# Nanobody design against an Acer pentatricopeptide repeat protein

The target is a pentatricopeptide repeat-containing protein from Acer, possibly a single domain of it.

Target sequence: MYAESGEAESARKVFSDLKRKDTMAWTSMIIGLAMHGHGEEALSTFKRMQEDATVSPDQITYIGVLCACSHVGLVEKGQRHFTEMINVYGIEPTIEHYGCMVDLLSRAGYFEEAERLFRKQQQL

Starting nanobody, numbered sequentially along the chain: QVQLQESGGGLVQPGGSLRLSCAASGSLLDFFAVGWYRQPPGKQREWVATILGLDYKEYADSVKGRFAISRDNAKNTVYLQMNDLKPEDTAVYYCNANFARRESWGQGTQVTVSS

The predicted pose of the binder on its target:
């Protein structure tokens, strides 16, 4: 489903043509957008996913969401989604989620907090 | 292993206030997320509030505006200030610290709001 950056328009078209989007379809699109420099579009897509009562985000969805926050530099939104993942959806954070938070904090200049989180992540 | 100990519970009248404390045996800076949960009588445990490393705070809708979470890193303690308490706030309150794949829970402190 998801394509490399040069094929992003093809992936969007395939995604839009799906009659029914399951969690995998939403998640693949969000991750693809986030990893190819379309972080704000990834976050818009996630909002649309949350409005669909027939699906729920999973841990892989949140990797895409937090990655998008990091690339756009949205520290508060990234923290909000991290707590939402735990407290609304009951999703246990993984090493990858903490890695996204390290990157988010580093890009935003919170170097001491990022380093502390990185060191603890490495002890896993 | 990090151990958590809650204190500050008790019996209070509706409209009253209490401050709960969660003391950690290790540095609170070792945890990315620290939070409060509660288990009302006969119900499942529910989330109350969370504080993250940059003091970002979130609250359950049922307690927004009445409860405030805070942290004192020098004392290795997280607090939950509970104001305008209502009978539905009656529960055992638990402190939780989360980092990576490990959680630590306290033993809980009873809060009872009764006329």
């Amino acid at each position: 489903m998801y394509a490399e950056s040069g094929e992003a328009e093809s992936a969007r078209k395939v995604f839009s043509d799906l009659k029914r989007k399951d969690t995998m379809a939403w998640t693949s699109m969000i991750i693809g957008l986030a990893m190819h420099g379309h972080g704000e579009e990834a976050l818009s897509t996630f909002k649309r996913m949350q409005e669909d009562a027939t699906v729920s985000p999973d841990q892989i969805t949140y990797i895409g969401v937090l990655c998008a926050c990091s690339h756009v530099g949205l520290v508060e939104k990234g923290q909000r989604h991290f707590t939402e993942m735990i407290n609304v959806y009951g999703i246990e954070p993984t090493i990858e989620h903490y890695g996204c938070m390290v990157d988010l904090l580093s890009r935003a200049g919170y170097f001491e907090e990022a380093e502390r989180l990185f060191r603890k992540q490495q002890q896993l | 292993q990090v151990q958590l100990q809650e204190s500050g519970g008790g019996l209070v009248q509706p409209g009253g206030s209490l401050r709960l404390s969660c003391a950690a045996s290790g540095s609170l800076l070792d945890f990315f997320a620290v939070g409060w949960y509660r288990q009302p009588p006969g119900k499942q445990r529910e989330w109350v509030a969370t504080i993250l490393g940059l003091d970002y705070k979130e609250y359950a809708d049922s307690v927004k505006g009445r409860f405030a979470i805070s942290r004192d890193n020098a004392k290795n303690t997280v607090y939950l200030q509970m104001n305008d308490l209502k009978p539905e706030d009656t529960a055992v309150y638990y402190c939780n610290a989360n980092f990576a794949r490990r959680e630590s829970w306290g033993q809980g402190t009873q809060v009872t709001v009764s006329s």

All structures and binding effects here are computed, and experiments would be needed to confirm them.

## 1. N to Y at position 98

Once N to Y at position 98 is adopted, the binder is predicted to hold the target more loosely than the starting design, our first reference. In CDR3, N98 only grazes target E92 and Y98. The variant has no reliable pose, but a rigid ring may be hard to fit here.

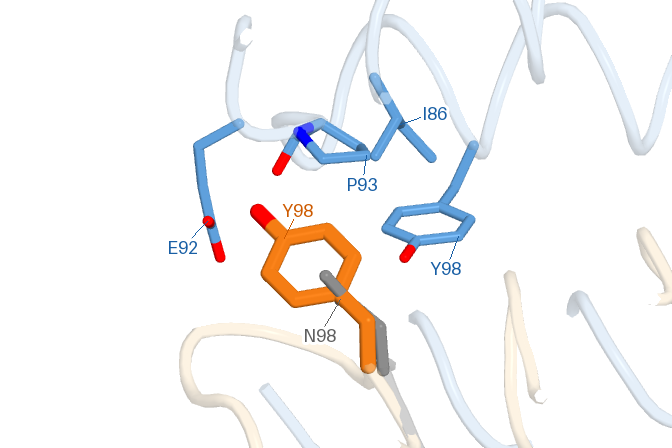
N to Y at position 98, overlaid on the reference pose near target E92 and Y98, with the old side chain gray, the new one orange and target residues blue. Dashes in these pictures mark polar contacts in a single prediction; the discussion ignores those that don't recur across predictions.

## 2. D to L at position 30

The variant with D to L at position 30 is built from the reference and is predicted to be much the weaker binder. D30, in CDR1, lies against target K120 and forms a salt bridge with it. Leucine cannot pair with that charge, which may be why no dependable pose emerges.

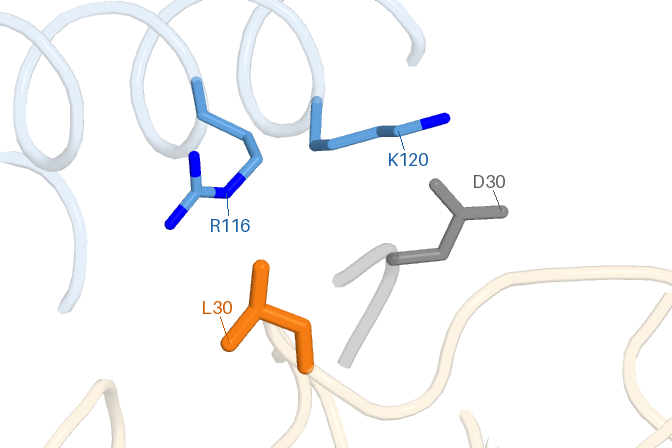
D to L at position 30, overlaid on the reference pose near target R116 and K120.

## 3. D to T at position 30

Here D to T at position 30 is examined, and predicted binding is greatly diminished. Threonine is small and polar but cannot replace the salt bridge to target K120, and its pose is uncertain. Polarity alone seems insufficient.

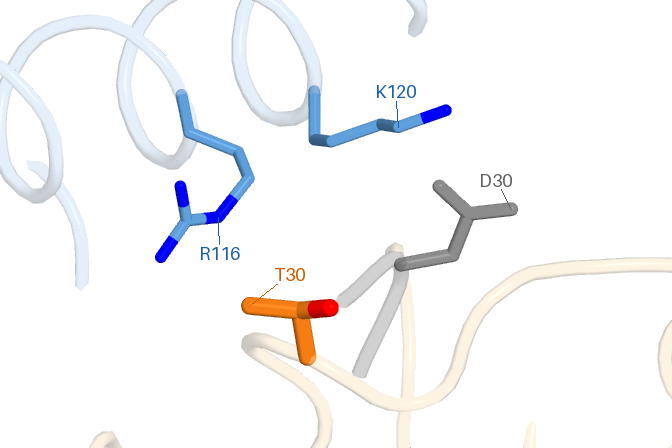
D to T at position 30, overlaid on the reference pose near target R116 and K120.

## 4. F to D at position 32

Should the binder carry F to D at position 32, its affinity is expected to fall sharply. F32, in CDR1, rests on a hydrophobic patch formed by helical target residues F82, Y98, M101 and L117. The variant cannot be placed with confidence, and burying a carboxylate there would probably be costly.

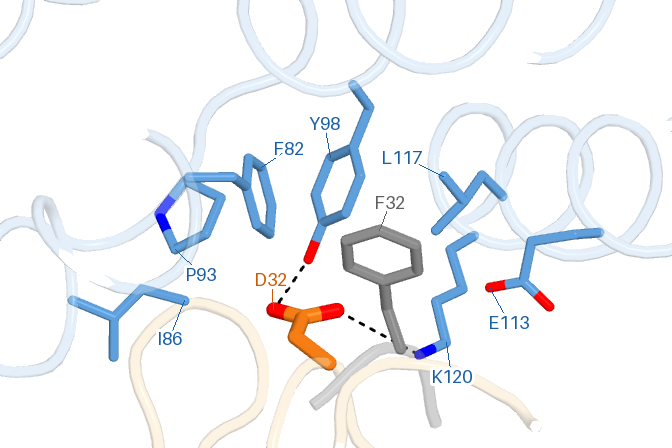
F to D at position 32, with target F82, Y98 and L117.

## 5. F to I at position 32

With F to I at position 32, predicted binding weakens greatly, and the pose is unresolved. Isoleucine is hydrophobic, but it is smaller and branches close to the backbone. The patch around target F82 and M101 may need the broad face of a ring.

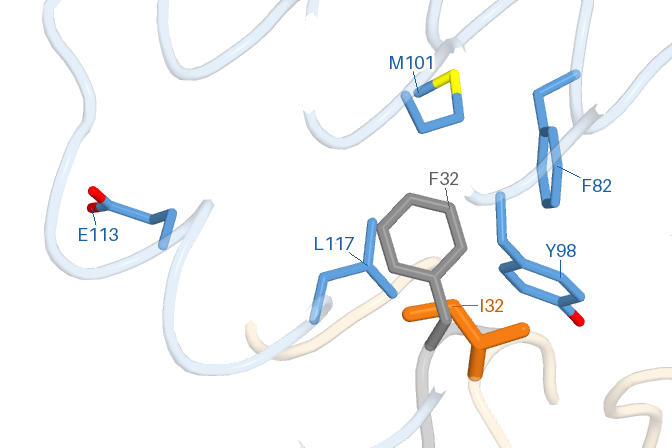
F to I at position 32, with target F82, Y98, M101 and L117.

## 6. A to V at position 100

The computed read on A to V at position 100 is a large loss in affinity. A100, in CDR3, sits against target Y98 and L124, and its backbone hydrogen-bonds to that tyrosine. The variant lacks a trustworthy pose; the extra bulk may disturb this close approach.

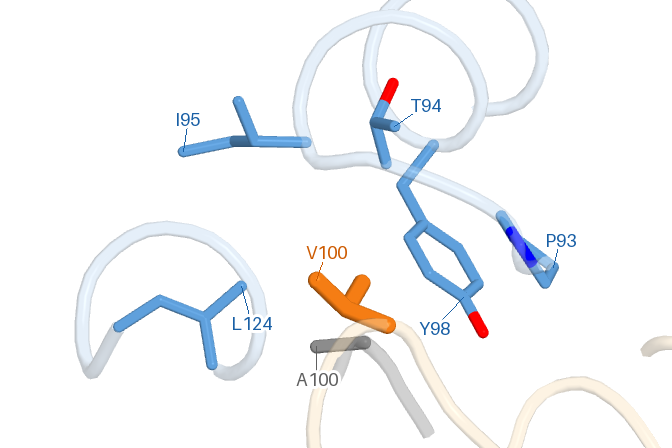
A to V at position 100, overlaid on the reference pose near target I95, Y98 and L124.

## 7. L to V at position 52

Once L to V at position 52 is made, the binder is predicted to grip more loosely. L52, in CDR2, lies along a target helix at Q79, F82 and T83. The shorter valine may not reach that surface, though no firm pose is available to show it.

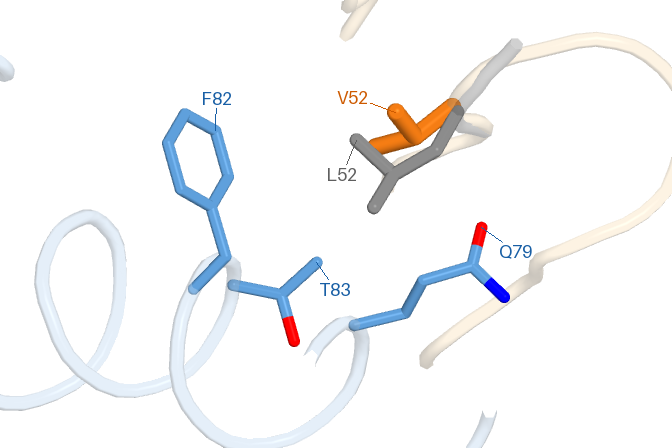
L to V at position 52, overlaid on the reference pose near target Q79, F82 and T83.

## 8. F to K at position 32

Made from the reference, the variant with F to K at position 32 is by far the weaker binder in the prediction and has no settled pose. Like aspartate, lysine brings a charge to the patch around target F82, M101 and L117, which appears to suit neither sign.

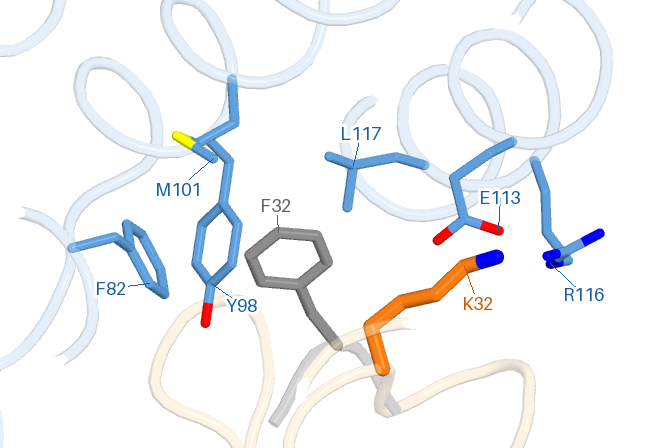
F to K at position 32, overlaid on the reference pose near target F82, Y98, M101 and L117.

## 9. G to T at position 53

Here the change is G to T at position 53, and predicted binding is enhanced. G53, in CDR2, only brushes target E113, whereas threonine packs against target L117, plausibly filling space that glycine leaves empty.

Elsewhere, binder N98 gains a hydrogen bond to target Y98 and binder R102 meets target L124, while binder T50 loses its hydrogen bond to target N87. The benefit may therefore be partly indirect. This variant becomes the reference.

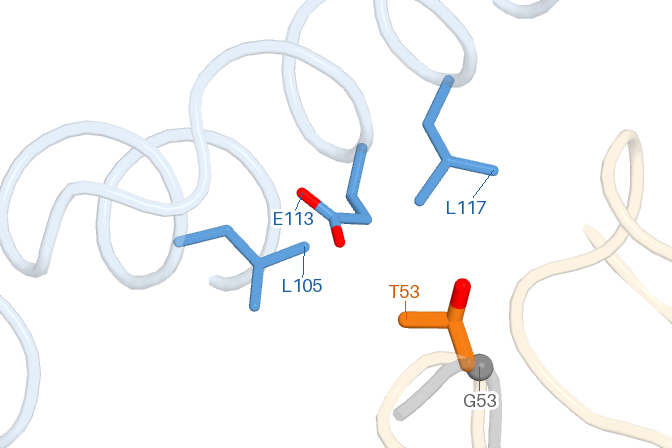
G to T at position 53, with target L105, E113 and L117.

## 10. F to M at position 32

Should the reference take F to M at position 32, its modelled affinity will drop steeply. F32 now contacts target F82, Y98 and M101. Methionine is nonpolar and flexible, yet gives no reliable pose, which again suggests that the ring's shape matters.

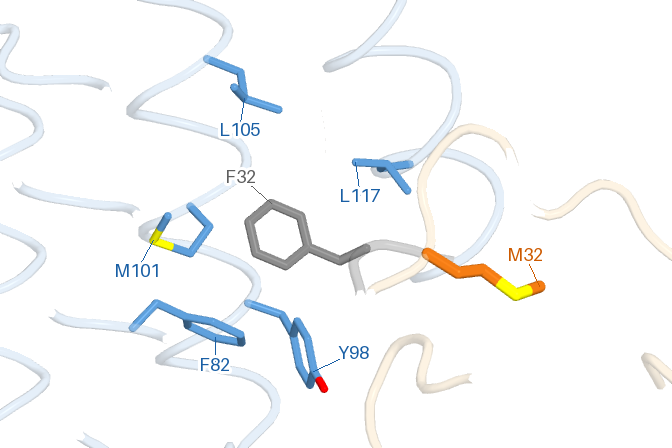
F to M at position 32, overlaid on the reference pose near target F82, Y98 and M101.

## 11. L to S at position 29

With L to S at position 29, binding is predicted to weaken greatly. L29, in CDR1, leans on target R116, while S29 instead makes a backbone hydrogen bond to target K120. Binder Y37 and T50 gain hydrogen bonds to target N87, T50 meets target T83, and binder R102 no longer sits near the like charge of target K120.

These seemingly helpful shifts do not explain the result. Leucine's packing, or its support of the loop, may matter more.

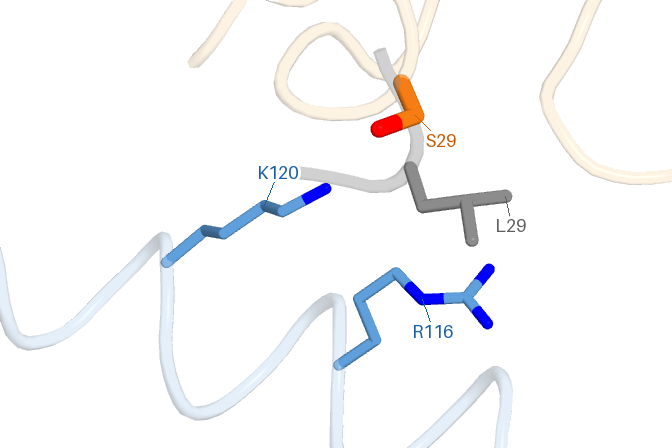
L to S at position 29, with target R116 and K120.

## 12. F to L at position 31

For F to L at position 31, the prediction points to a large loss in affinity, with an uncertain pose. F31, in CDR1, makes only glancing contact with target L117, so direct contacts explain little. Its ring may help shape the loop that presents binder D30 and F32.

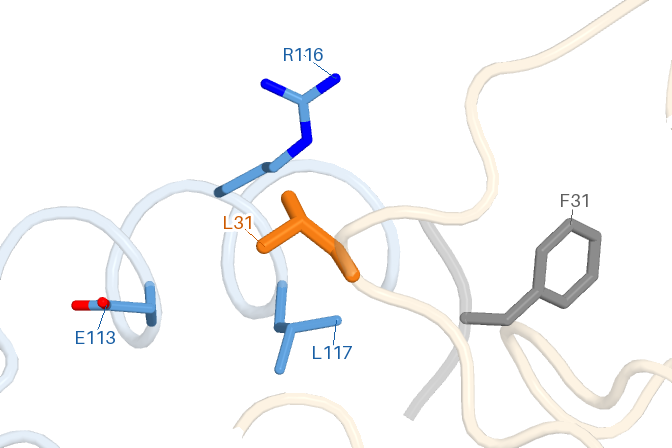
F to L at position 31, overlaid on the reference pose near target E113, R116 and L117.

## 13. F to W at position 31

Once F to W at position 31 is in place, the binder is expected to bind far more loosely, and it finds no dependable pose. Tryptophan keeps an aromatic ring near target L117 but is larger. Taken with leucine, this suggests a position fitted closely to phenylalanine.

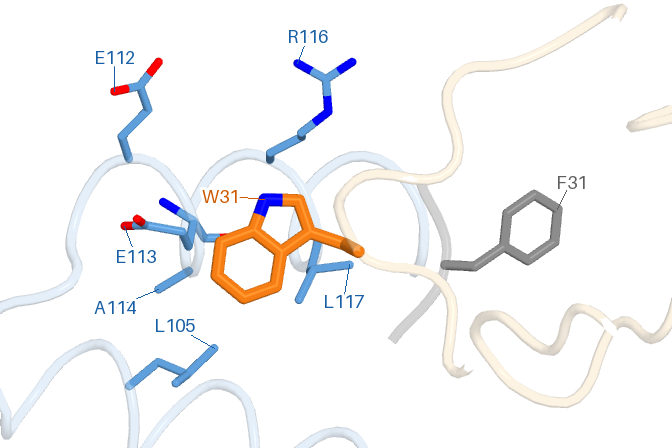
F to W at position 31, overlaid on the reference pose near target E113, R116 and L117.

## 14. D to Y at position 30

The variant with D to Y at position 30 is predicted to be a much weaker binder than the reference it comes from. D30 now forms salt bridges with both target R116 and K120, which tyrosine cannot do, and the new pose is unreliable. As with leucine and threonine, the missing negative charge is the likely cause.

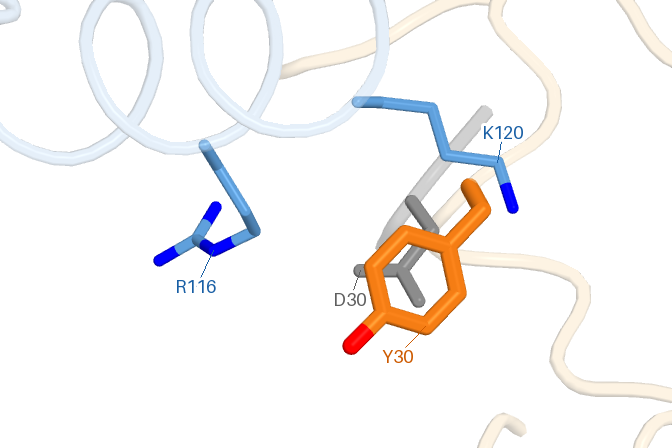
D to Y at position 30, with target R116 and K120.

## 15. L to M at position 29

Here L to M at position 29 is tested, and computed binding is strongly diminished, with no firm pose. Methionine could in principle cover the nonpolar stem of target R116. Since serine also fares poorly, leucine's particular branched shape may be what counts.

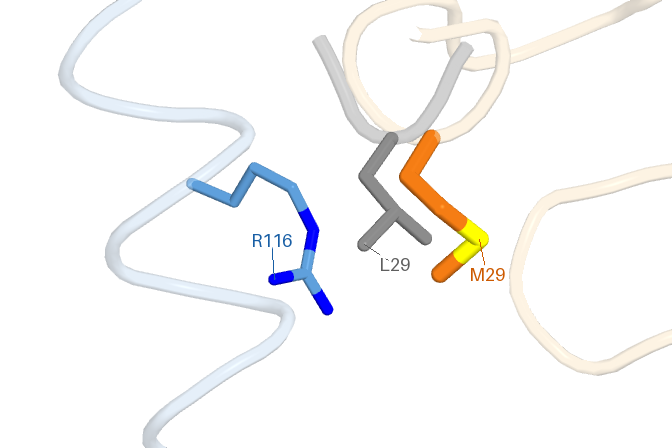
L to M at position 29, overlaid on the reference pose near target R116.

## 16. N to R at position 98

Should the binder carry N to R at position 98, its affinity is predicted to rise. N98 hydrogen-bonds to target Y98; arginine instead lies against target I86 and forms a salt bridge with E92, in a target loop. Its flexible stem and charged tip seem to suit this site better than the tyrosine of step 1.

Binder Y37 and T50 gain hydrogen bonds to target N87, and binder W47 meets target T83. Packing is lost between binder L52 and target T83, binder T53 and target L117, and binder F99 and target Y98. The change joins T53 in the reference.

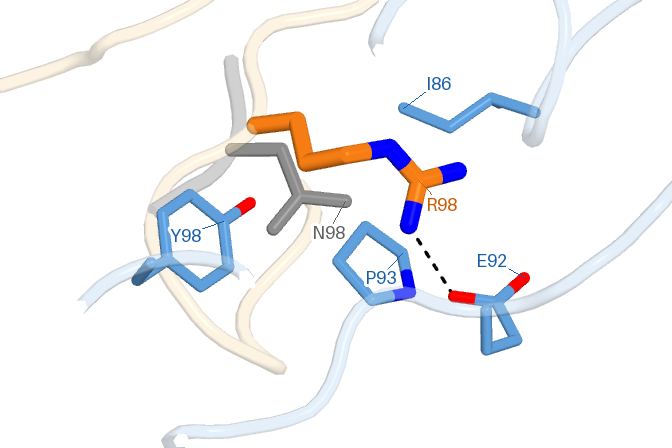
N to R at position 98, with target I86, E92, P93 and Y98.

## 17. F to E at position 99

With F to E at position 99, predicted binding improves. In the reference, F99 of CDR3 packs only against target K120. Glutamate keeps that contact and adds a salt bridge, which probably suits a lysine better. Binder L54 also gains contact with target Q79, while binder F32 loses contact with target Y98. The reference now carries T53, R98 and E99.

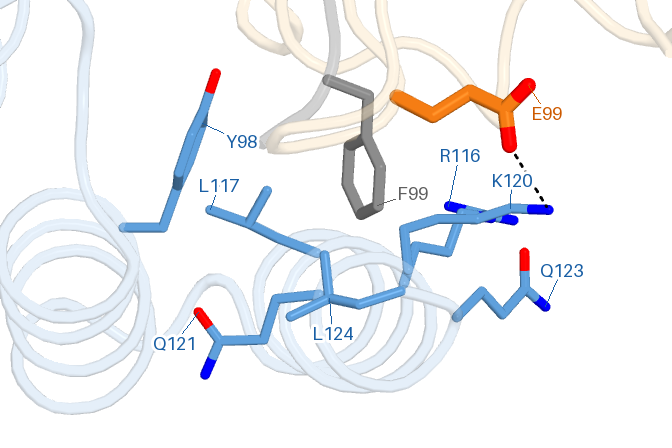
F to E at position 99, with target R116, K120 and Q121.

## 18. F to I at position 32

The computed read on F to I at position 32, now in this reference, is a large loss in affinity. Isoleucine touches target F82, M101 and L117 just as phenylalanine does. Binder E58 gains a salt bridge to target R80, and binder R98 gains packing on target P93 and a hydrogen bond to target Y98, while binder L54 leaves target Q79.

The contacts do not account for so large a drop. Isoleucine may touch the same residues yet fill the space between them less well.

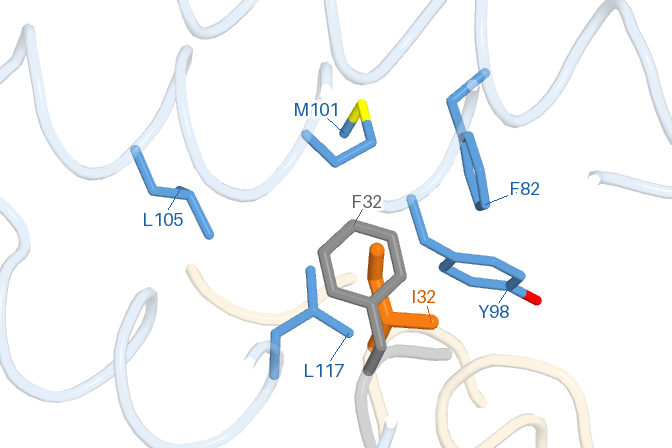
F to I at position 32, with target F82, M101 and L117.

## 19. A to Q at position 100

Once A to Q at position 100 is introduced, the binder is predicted to hold the target far more loosely. Glutamine retains alanine's packing on target Y98 and Q121 but loses the contact with target K120 and the backbone hydrogen bond to target Y98. Binder R101 moves from target Y98 to Q123, hydrogen-bonding to its backbone, and binder D30 loses its salt bridge to target K120. As with valine, a larger side chain seems to displace CDR3.

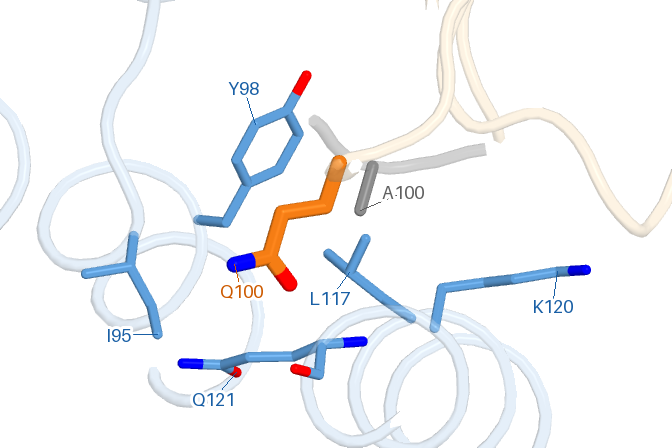
A to Q at position 100, with target Y98, K120 and Q121.

## What this target wants from a binder

The best design comes from step 17 and combines G to T at position 53, N to R at position 98 and F to E at position 99. It is predicted to bind far better than the start, with a confidently modelled interface.

Final sequence: QVQLQESGGGLVQPGGSLRLSCAASGSLLDFFAVGWYRQPPGKQREWVATILTLDYKEYADSVKGRFAISRDNAKNTVYLQMNDLKPEDTAVYYCNAREARRESWGQGTQVTVSS

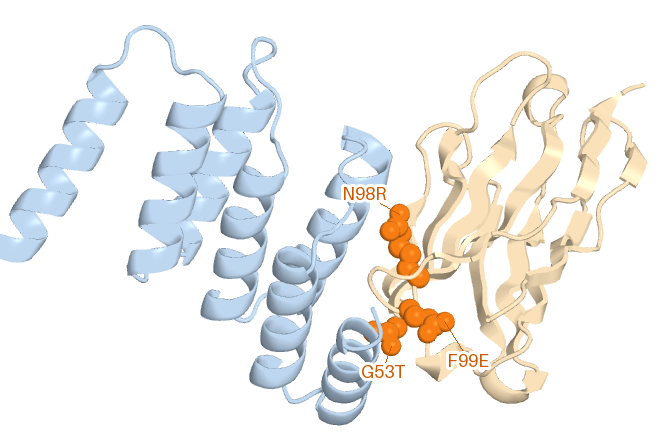
The whole final complex, with the target pale blue, the binder pale orange and side chains that differ from the start as orange spheres.

The predictions favor a hydrophobic anchor flanked by matched charges. Binder F32 supplies an aromatic ring for target F82, M101 and L117. Acidic side chains at binder positions 30 and 99 pair with target K120, and arginine at position 98 spans target I86 and E92. Alanine at position 100 appears small enough to let the backbone hydrogen-bond to target Y98.

In CDR2, the predictions favor leucine over valine at position 52 and threonine over glycine at 53, although T53's contact with target L117 does not persist. Binder L54 and Y56 cover the surface around target Q79, and binder Y37, W47 and T50 gather at target N87, but no step changes these residues.

The predictions argue against removing the charge at binder position 30, replacing the ring at 32, enlarging 100 or placing tyrosine at 98. They also favor keeping binder L29 and F31, where even conservative replacements fare poorly despite modest contact with the target.